Engineer: Which surface does this nanobody cover? The target is a predicted nucleotidyltransferase from Bacillota, possibly one domain of it.

Target: MCRKSEFNIIIEQMKKIYEKAFGENLVRIFLYGSYARGDYNEFSDIDLAAIAKGDRITLQKILEEVWDEAADLGLEYDTIISPTVIPFDEFERYKEILPYYRNIEAEGVVISA

Starting binder: QVQLQESGGGLVQPGGSLRLSCAASGFTLSNYAMSWVRQAPGEGREWVSYISPGKGRTYYADSVKGRFTIARDNVKNTLYLLMDSLKSDDTAVYYCARHGVIQPGDDDYHGETVWGQGTQVTVSS

Structure prediction before any mutation:
């Protein structure tokens, strides 16, 4: 579990990691889950979802590299960071239908532009 | 239904070895980040080891580096923690945990980690 000041550092570093990985295809980054709701505990993951342009297979390959960087960062601050990516077209199509996407819309906090 | 079942704990002397197993059902283990976490009596949980999805890069807390090895068997859908050179400080309940999702598939997303029930490791002479 990390301190509040460390959480802010983690969020800023993850924004940079996502921006480097997806570049101009990055549309939005959501913080969601217990950290967005405010009901986290010492065992909660920091859950992040990027919305990015591109096909699912390409985005998933890039996400593997994001996971590696997130794991290094999480080890440094003794916490687990759980990044994911959602194709922009799928998110827009299904955000009112699929429970996962609806929950991100409903409780998520946008942390990027 | 997603389930994690740990086993392989027990009583061992200092310097001894154990292999913990975490049998996963209801999901493909290599699609998720997986970890081992331990909790000693009266203490909070301590992160021990982590394996990334896909390629399976491994990470270790400084307290166990060089002594513990996390491994994954995709045929058996089972996660392992190989523990060597055990010390009394390693006495704890060990949990496996499933984190992050590479792809939302048949599994509906929940933003929370899935935990096993734990297996006890006791290191004493």
């Amino acid at each position: 579990m990390c301190r509040k000041s460390e959480f802010n550092i983690i969020i800023e570093q993850m924004k940079k990691i996502y921006e480097k990985a997806f570049g101009e295809n990055l549309v939005r980054i959501f913080l969601y889950g217990s950290y967005a709701r405010g009901d986290y505990n010492e065992f909660s993951d920091i859950d992040l979802a990027a919305i990015a342009k591109g096909d699912r297979i390409t985005l998933q390959k890039i996400l593997e590299e994001v996971w590696d960087e997130a794991a290094d960062l999480g080890l440094e601050y003794d916490t687990i960071i759980s990044p994911t990516v959602i194709p922009f077209d799928e998110f827009e199509r299904y955000k009112e239908i699929l429970p996962y996407y609806r929950n991100i819309e409903a409780e998520g906090v946008v942390i990027s532009a | 239904q997603v389930q994690l079942q740990e086993s392989g704990g027990g009583l061992v002397q200092p310097g001894g070895s154990l292999r913990l197993s975490c049998a996963a059902s209801g999901f493909t283990l290599s699609n998720y980040a997986m970890s081992w976490v331990r909790q000693a009596p009266g203490e909070g949980r301590e992160w021990v080891s982590y394996i990334s999805p896909g390629k399976g890069r491994t990470y270790y807390a400084d307290s166990v580096k060089g002594r513990f090895t996390i491994a994954r068997d995709n045929v058996k859908n089972t996660l392992y923690l190989l523990m060597d050179s055990l010390k009394s400080d390693d006495t704890a309940v060990y949990y496996c945990a499933r984190h992050g999702v590479i792809q939302p598939g048949d599994d509906d997303y929940h933003g929370e980690t899935v935990w096993g029930q734990g297996t006890q490791v006791t290191v004493s002479s």

Analyst: It covers helices, strands and loops where acidic side chains mingle with hydrophobic ones. None of these binders has been made or tested, so all structures and outcomes are computed. Numbering is sequential along each chain, not an antibody scheme.

Engineer: In round one, what happens to binding with p.His99Leu and p.Gly111Tyr?

Analyst: It likely goes down. In CDR3, His99 hydrogen-bonds to target Asp45 and rests against target Ile80, while Gly111 grazes target Tyr32 and Asp47. Leucine cannot make that bond, but the variant has no reliable pose and either substitution could be responsible.

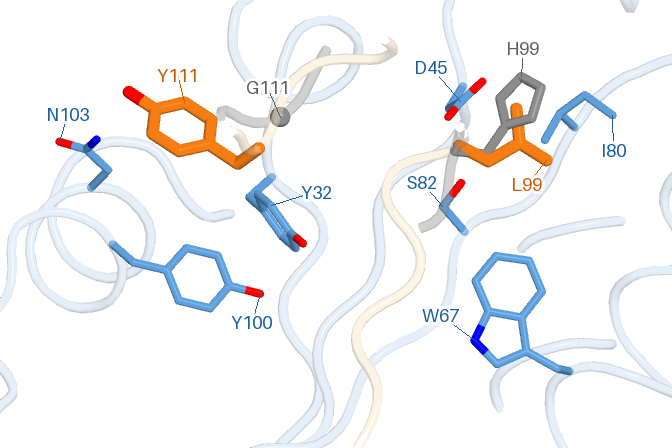
p.His99Leu and p.Gly111Tyr overlaid on the earlier pose near target Asp45 and Ile80, with old side chains gray, new ones orange and target residues blue. Throughout, dashed lines are the polar contacts of just the one model drawn; some don't hold up in repeat predictions, and the text doesn't count them.

Engineer: Were the binder to carry p.Asn31Gly, p.Val101Gly and p.Asp106Ile, how would it fare?

Analyst: Likely better, making this the running best. CDR1 position 31 has no steady contact either way. In CDR3, Gly101 loses valine's backbone hydrogen bond to target Thr84, while Ile106 meets target Leu98, which aspartate did not. Less bulk or added hydrophobic contact may help.

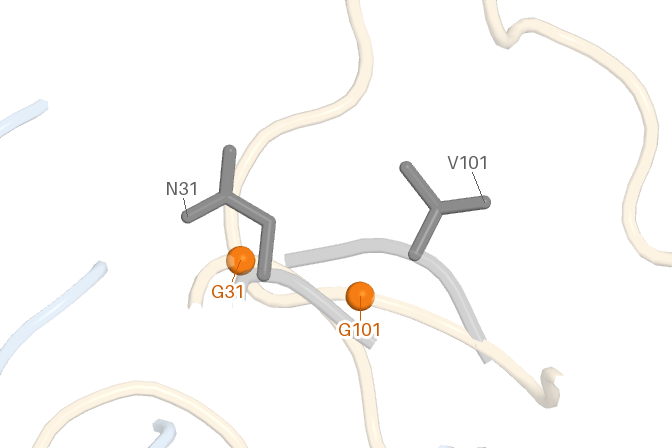
p.Val101Gly and p.Asn31Gly, with no target residue near enough to draw.

Engineer: Should I worry about p.Tyr59Met?

Analyst: No, predicted binding is about unchanged, and Tyr59 stays. In CDR2, methionine gives up hydrogen bonds to target Asp68 but lies against target Ala71, Asp72 and Leu75, which may compensate.

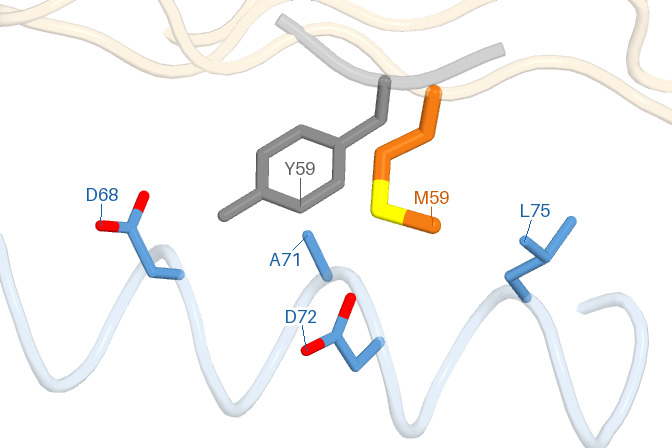
p.Tyr59Met beside target Asp68, Ala71, Asp72 and Leu75.

Engineer: Does p.Ser52Thr tighten or loosen binding?

Analyst: It is predicted to tighten it, so Thr52 is kept. This CDR2 residue now brushes target Ala71 as well as Asp68, and binder Tyr59 trades a bond to target Asp68's backbone for one to Asp72. The added methyl may settle the loop.

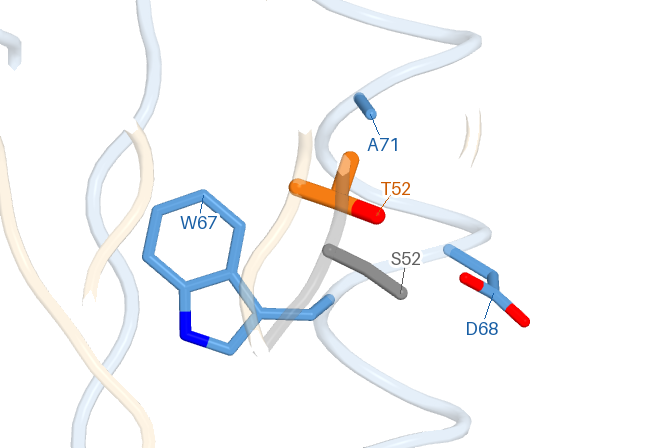
p.Ser52Thr near target Trp67, Asp68 and Ala71.

Engineer: Can I order p.Ala33Pro without losing binding?

Analyst: No, binding likely drops sharply. CDR1's Ala33 sits against target Trp67, and the variant cannot be placed confidently. Proline may distort the backbone there.

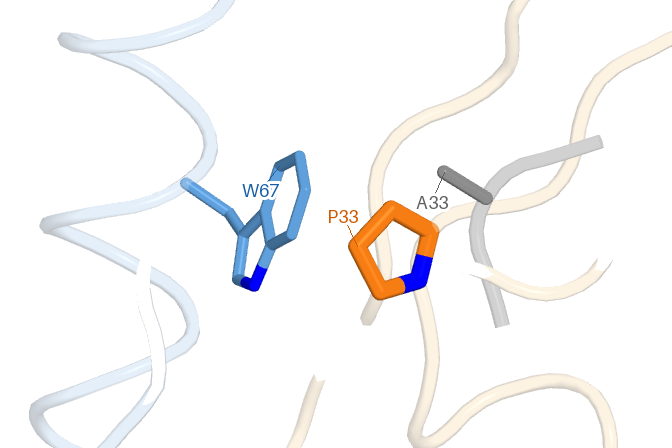
p.Ala33Pro beside target Trp67.

Engineer: What happens with p.Thr52Glu and p.His99Tyr?

Analyst: Binding likely falls steeply, and the pose is uncertain. Glutamate would bring negative charge near target Asp68, while tyrosine may be too large for histidine's place by target Asp45 and Ile80.

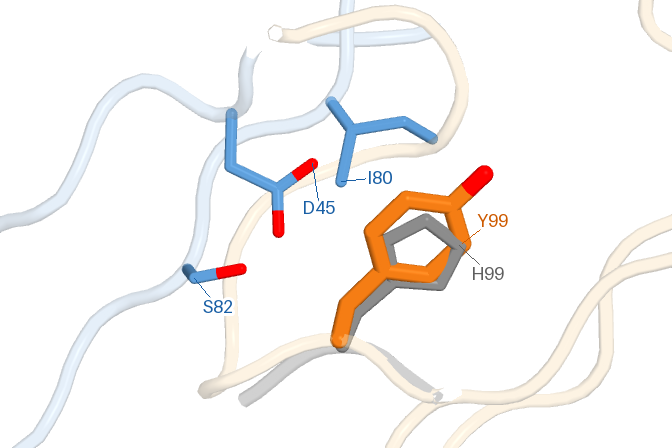
p.His99Tyr overlaid on the earlier pose near target Asp45, Ile80 and Ser82.

Engineer: How would p.His99Ala fare against the running best?

Analyst: Likely far worse. Alanine only skims target Asp45 and Ser82, apparently too short for histidine's hydrogen bond or its contact with target Ile80.

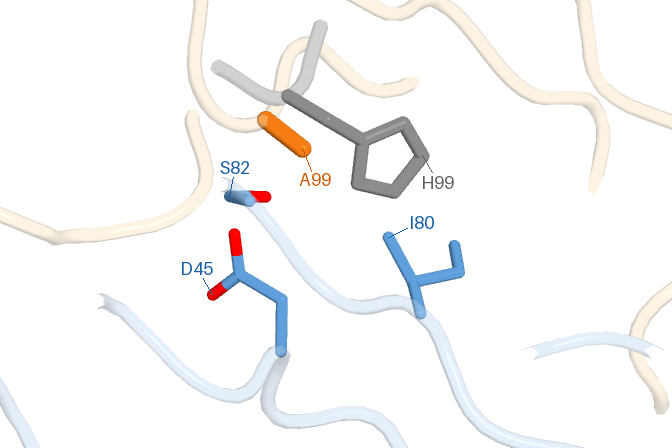
p.His99Ala near target Asp45, Ile80 and Ser82.

Engineer: Should p.Ala33Met with p.Gly100Phe concern me?

Analyst: Yes, binding is predicted to worsen greatly, with no dependable pose. Ala33 adjoins target Trp67, and Gly100's backbone, in CDR3, bonds to target Ser82. One or both sites may lack room for bulk.

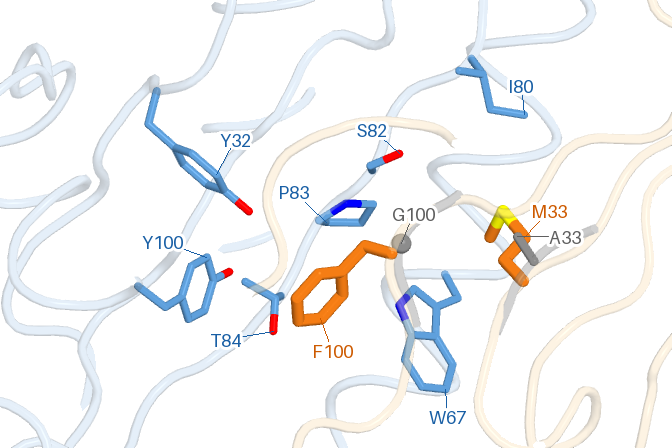
p.Gly100Phe and p.Ala33Met near target Trp67 and Ser82.

Engineer: With p.Arg57Leu, p.Tyr59Arg and p.Tyr109Trp, is binding tightened or loosened?

Analyst: Loosened, the prediction suggests. Within CDR2, the salt bridge to target Asp72 passes from position 57 to 59, and tyrosine's packing against target Ala71 and Leu75 disappears. In CDR3, Trp109 keeps target Tyr100 and adds Thr84, apparently without compensating.

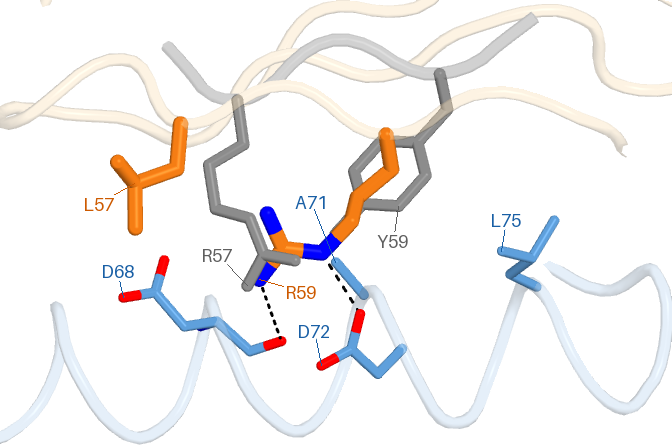
p.Tyr59Arg and p.Arg57Leu near target Asp68, Ala71, Asp72 and Leu75.

Engineer: Can I safely order p.Thr52Glu, p.Gly101Ile and p.Ile106Ser together?

Analyst: No, expect a large loss. In the running best, Thr52 is near target Asp68, Gly101's backbone bonds to target Trp67, and Ile106 touches target Leu98. With no trustworthy pose, repulsion at 52 and crowding at 101 are only possibilities.

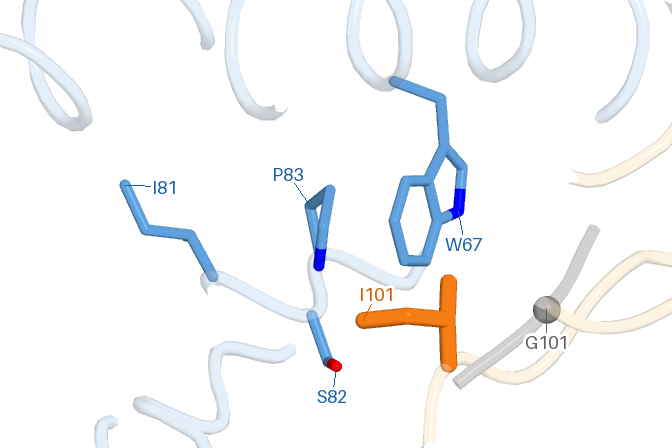
p.Gly101Ile overlaid on the earlier pose near target Trp67 and Pro83.

Engineer: What does p.His99Asn do to binding?

Analyst: It likely goes far down. Asparagine retains the bond to target Asp45 and contact with Ile80, so the contacts hardly explain the size of the loss. Histidine's ring also presses against target Asp45, and that fit may matter.

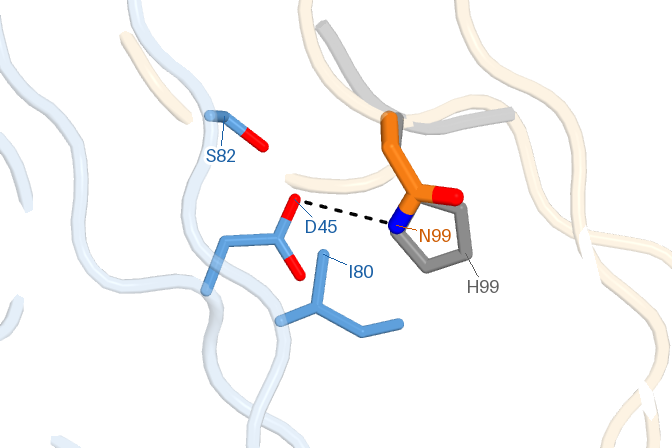
p.His99Asn near target Asp45, Ile80 and Ser82.

Engineer: How would the binder fare with p.Thr52Glu alone?

Analyst: Likely far worse, so this substitution could account for both earlier losses that included it. No clear pose emerges, but threonine sits close to target Asp68 and Ala71, where a longer, acidic side chain plausibly meets repulsion or crowding.

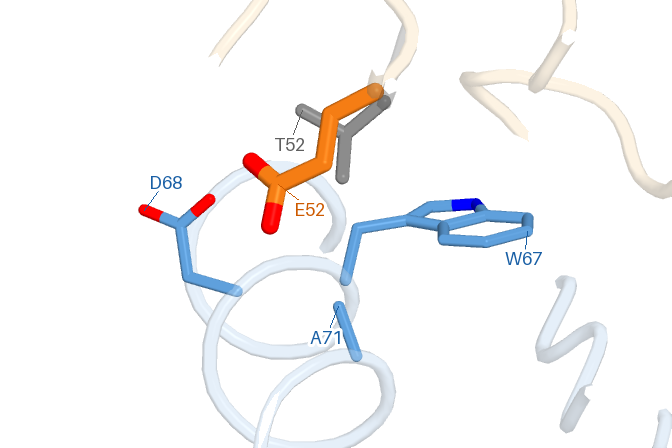
p.Thr52Glu overlaid on the earlier pose near target Trp67, Asp68 and Ala71.

Engineer: Is p.Tyr59Ile with p.Gly100Thr a worry?

Analyst: Yes, predicted binding worsens. Ile59 still covers target Ala71 and Leu75 but loses the hydrogen bond to Asp72. Thr100 touches target Ser82 without glycine's backbone bond. Either loss could matter.

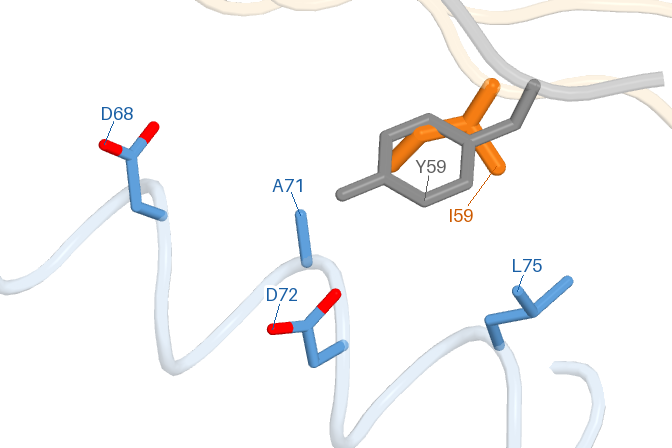
p.Tyr59Ile beside target Ala71, Asp72 and Leu75.

Engineer: Do p.Ala33Phe and p.Gln103Leu tighten or loosen binding?

Analyst: They likely loosen it greatly, and the pose is unresolved. Beforehand, Ala33 meets target Trp67 and CDR3's Gln103 meets target Gln60. Crowding at 33 would fit earlier rounds, though this pair doesn't isolate it.

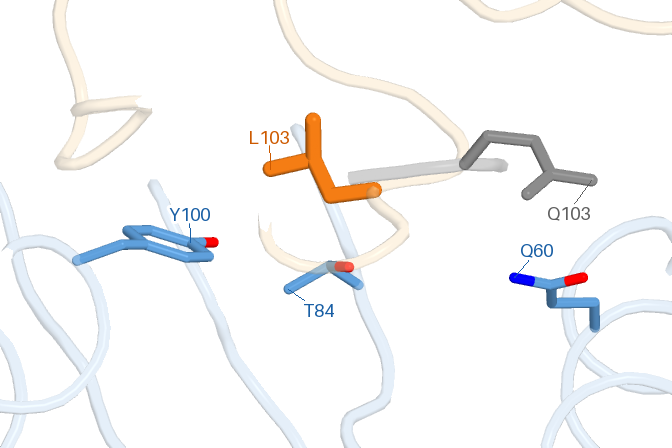
p.Gln103Leu overlaid on the earlier pose near target Gln60, Thr84 and Tyr100.

Engineer: Can I order p.Gly31Asp, p.Gly101Val and p.Ile106Asp without losing binding?

Analyst: No, it likely drops steeply. Position 31 still has no steady contact. Position 101's backbone bond moves from target Trp67 to Thr84, and Asp106 abandons target Leu98, suggesting that CDR3 sits differently.

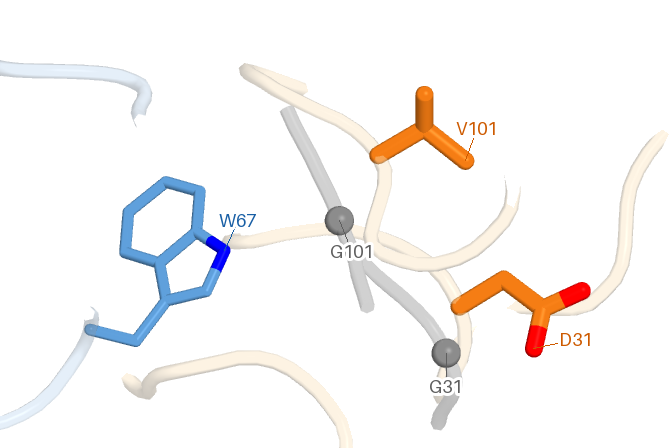
p.Gly101Val and p.Gly31Asp with target Trp67.

Engineer: What happens with p.Gln103Ile, p.Pro104Ser and p.Ile106Pro?

Analyst: Binding likely stays put, and so does the running best. Ile103 only grazes target Gln60, and Ser104 loses faint contacts with target Thr84 and Tyr100. Pro106 reaches target Tyr94 and Tyr101 besides Leu98, perhaps balancing that.

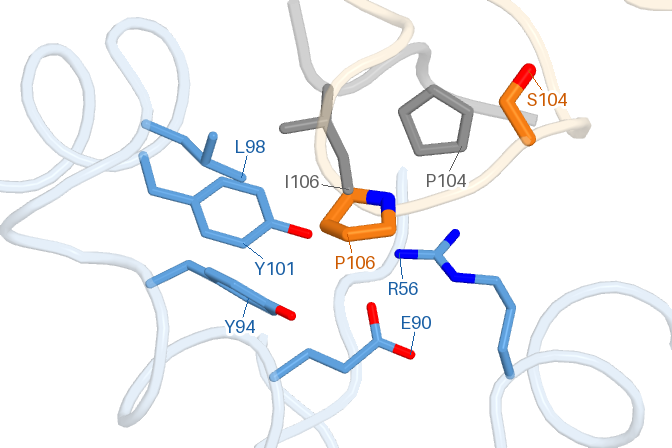
p.Ile106Pro and p.Pro104Ser near target Arg56, Tyr94, Leu98 and Tyr101, with the old binder overlaid on the new pose.

Engineer: How would just p.Gly101Val and p.Ile106Asp fare?

Analyst: Likely far worse, even with Gly31 retained. The backbone bond again shifts from target Trp67 to Thr84, and aspartate scarcely reaches hydrophobic target Leu98. The two effects remain unseparated.

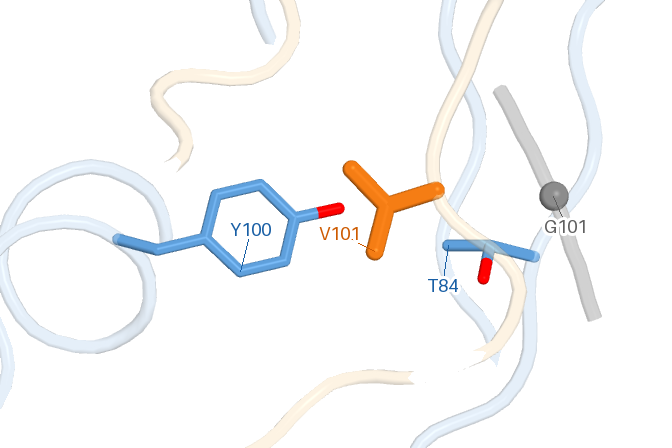
p.Gly101Val near target Thr84 and Tyr100, with the old binder overlaid on the new pose.

Engineer: Should I worry about p.Ile106Ser with p.Asp108Tyr?

Analyst: No, binding is predicted to improve, and both are kept. Ser106 gives up target Leu98, but Tyr108 hydrogen-bonds to target Asp45 and Asp47, where aspartate had no steady contact. Replacing an acid with a hydrogen-bond donor plausibly suits those carboxylates, though neither substitution appears alone.

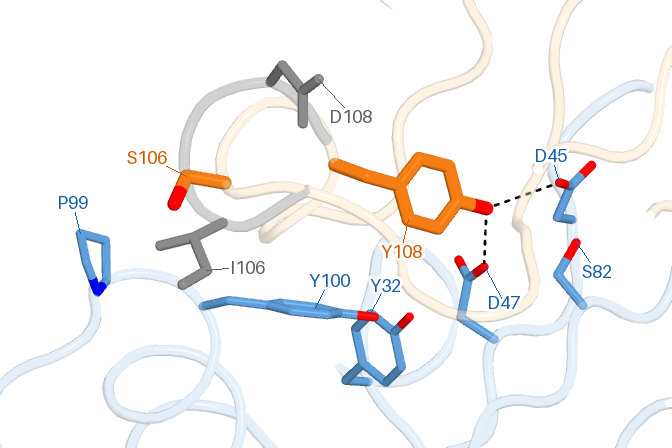
p.Asp108Tyr and p.Ile106Ser near target Asp45, Asp47, Pro99 and Tyr100, with the old binder overlaid on the new pose.

Engineer: With p.Tyr59Ile and p.Tyr108Phe, is binding tightened or loosened?

Analyst: Loosened, as modelled. Both remove a hydroxyl, costing hydrogen bonds from position 59 to target Asp72 and from 108 to target Asp45 and Asp47. Either or both may explain it.

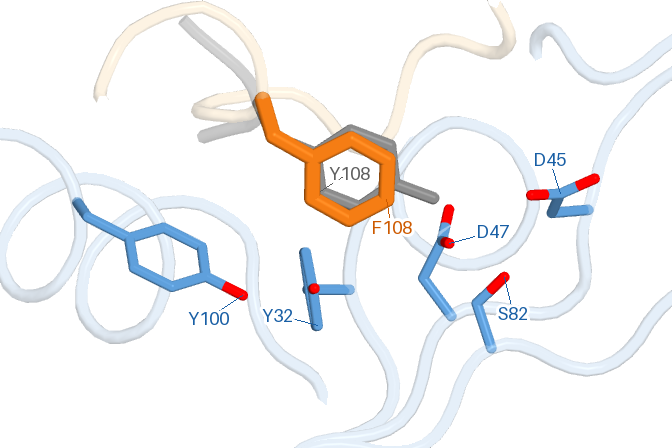
p.Tyr108Phe near target Tyr32, Asp45, Asp47 and Tyr100.

Engineer: Which design is best overall?

Analyst: The one carrying p.Asn31Gly, p.Ser52Thr, p.Val101Gly, p.Asp106Ser and p.Asp108Tyr. It is predicted to bind far better than the start, with a confidently modelled interface.

Final binder: QVQLQESGGGLVQPGGSLRLSCAASGFTLSGYAMSWVRQAPGEGREWVSYITPGKGRTYYADSVKGRFTIARDNVKNTLYLLMDSLKSDDTAVYYCARHGGIQPGSDYYHGETVWGQGTQVTVSS

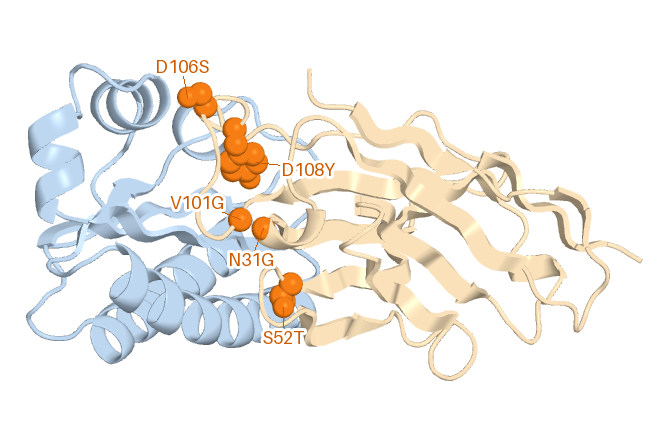
The final complex, with the target pale blue, the binder pale orange and side chains differing from the start as orange spheres.

Engineer: What does this target want from a binder?

Analyst: The predictions favor hydrogen-bond donors and positive charges facing its acids. Binder His99 serves target Asp45, and even asparagine is a poor replacement. Binder Tyr108 spans target Asp45 and Asp47, while binder Lys55 pairs with target Glu65 and Asp68. Binder Arg57 and Tyr59 engage target Asp72, though methionine is tolerated at 59.

Hydrophobic contacts complete the surface: binder Ala33 and Pro53 on target Trp67, binder Trp47 on target Leu75, binder Tyr50 on target Ile80, and binder Trp115 on target Phe43.

The predictions also favor compact binder residues at Ala33, Thr52, Gly100 and Gly101, although the evidence for both glycines comes from combined substitutions. Position 106 appears more permissive. They argue against glutamate at 52, proline at 33, replacing His99, pairing Val101 with Asp106, and removing the hydroxyls at 59 and 108 together.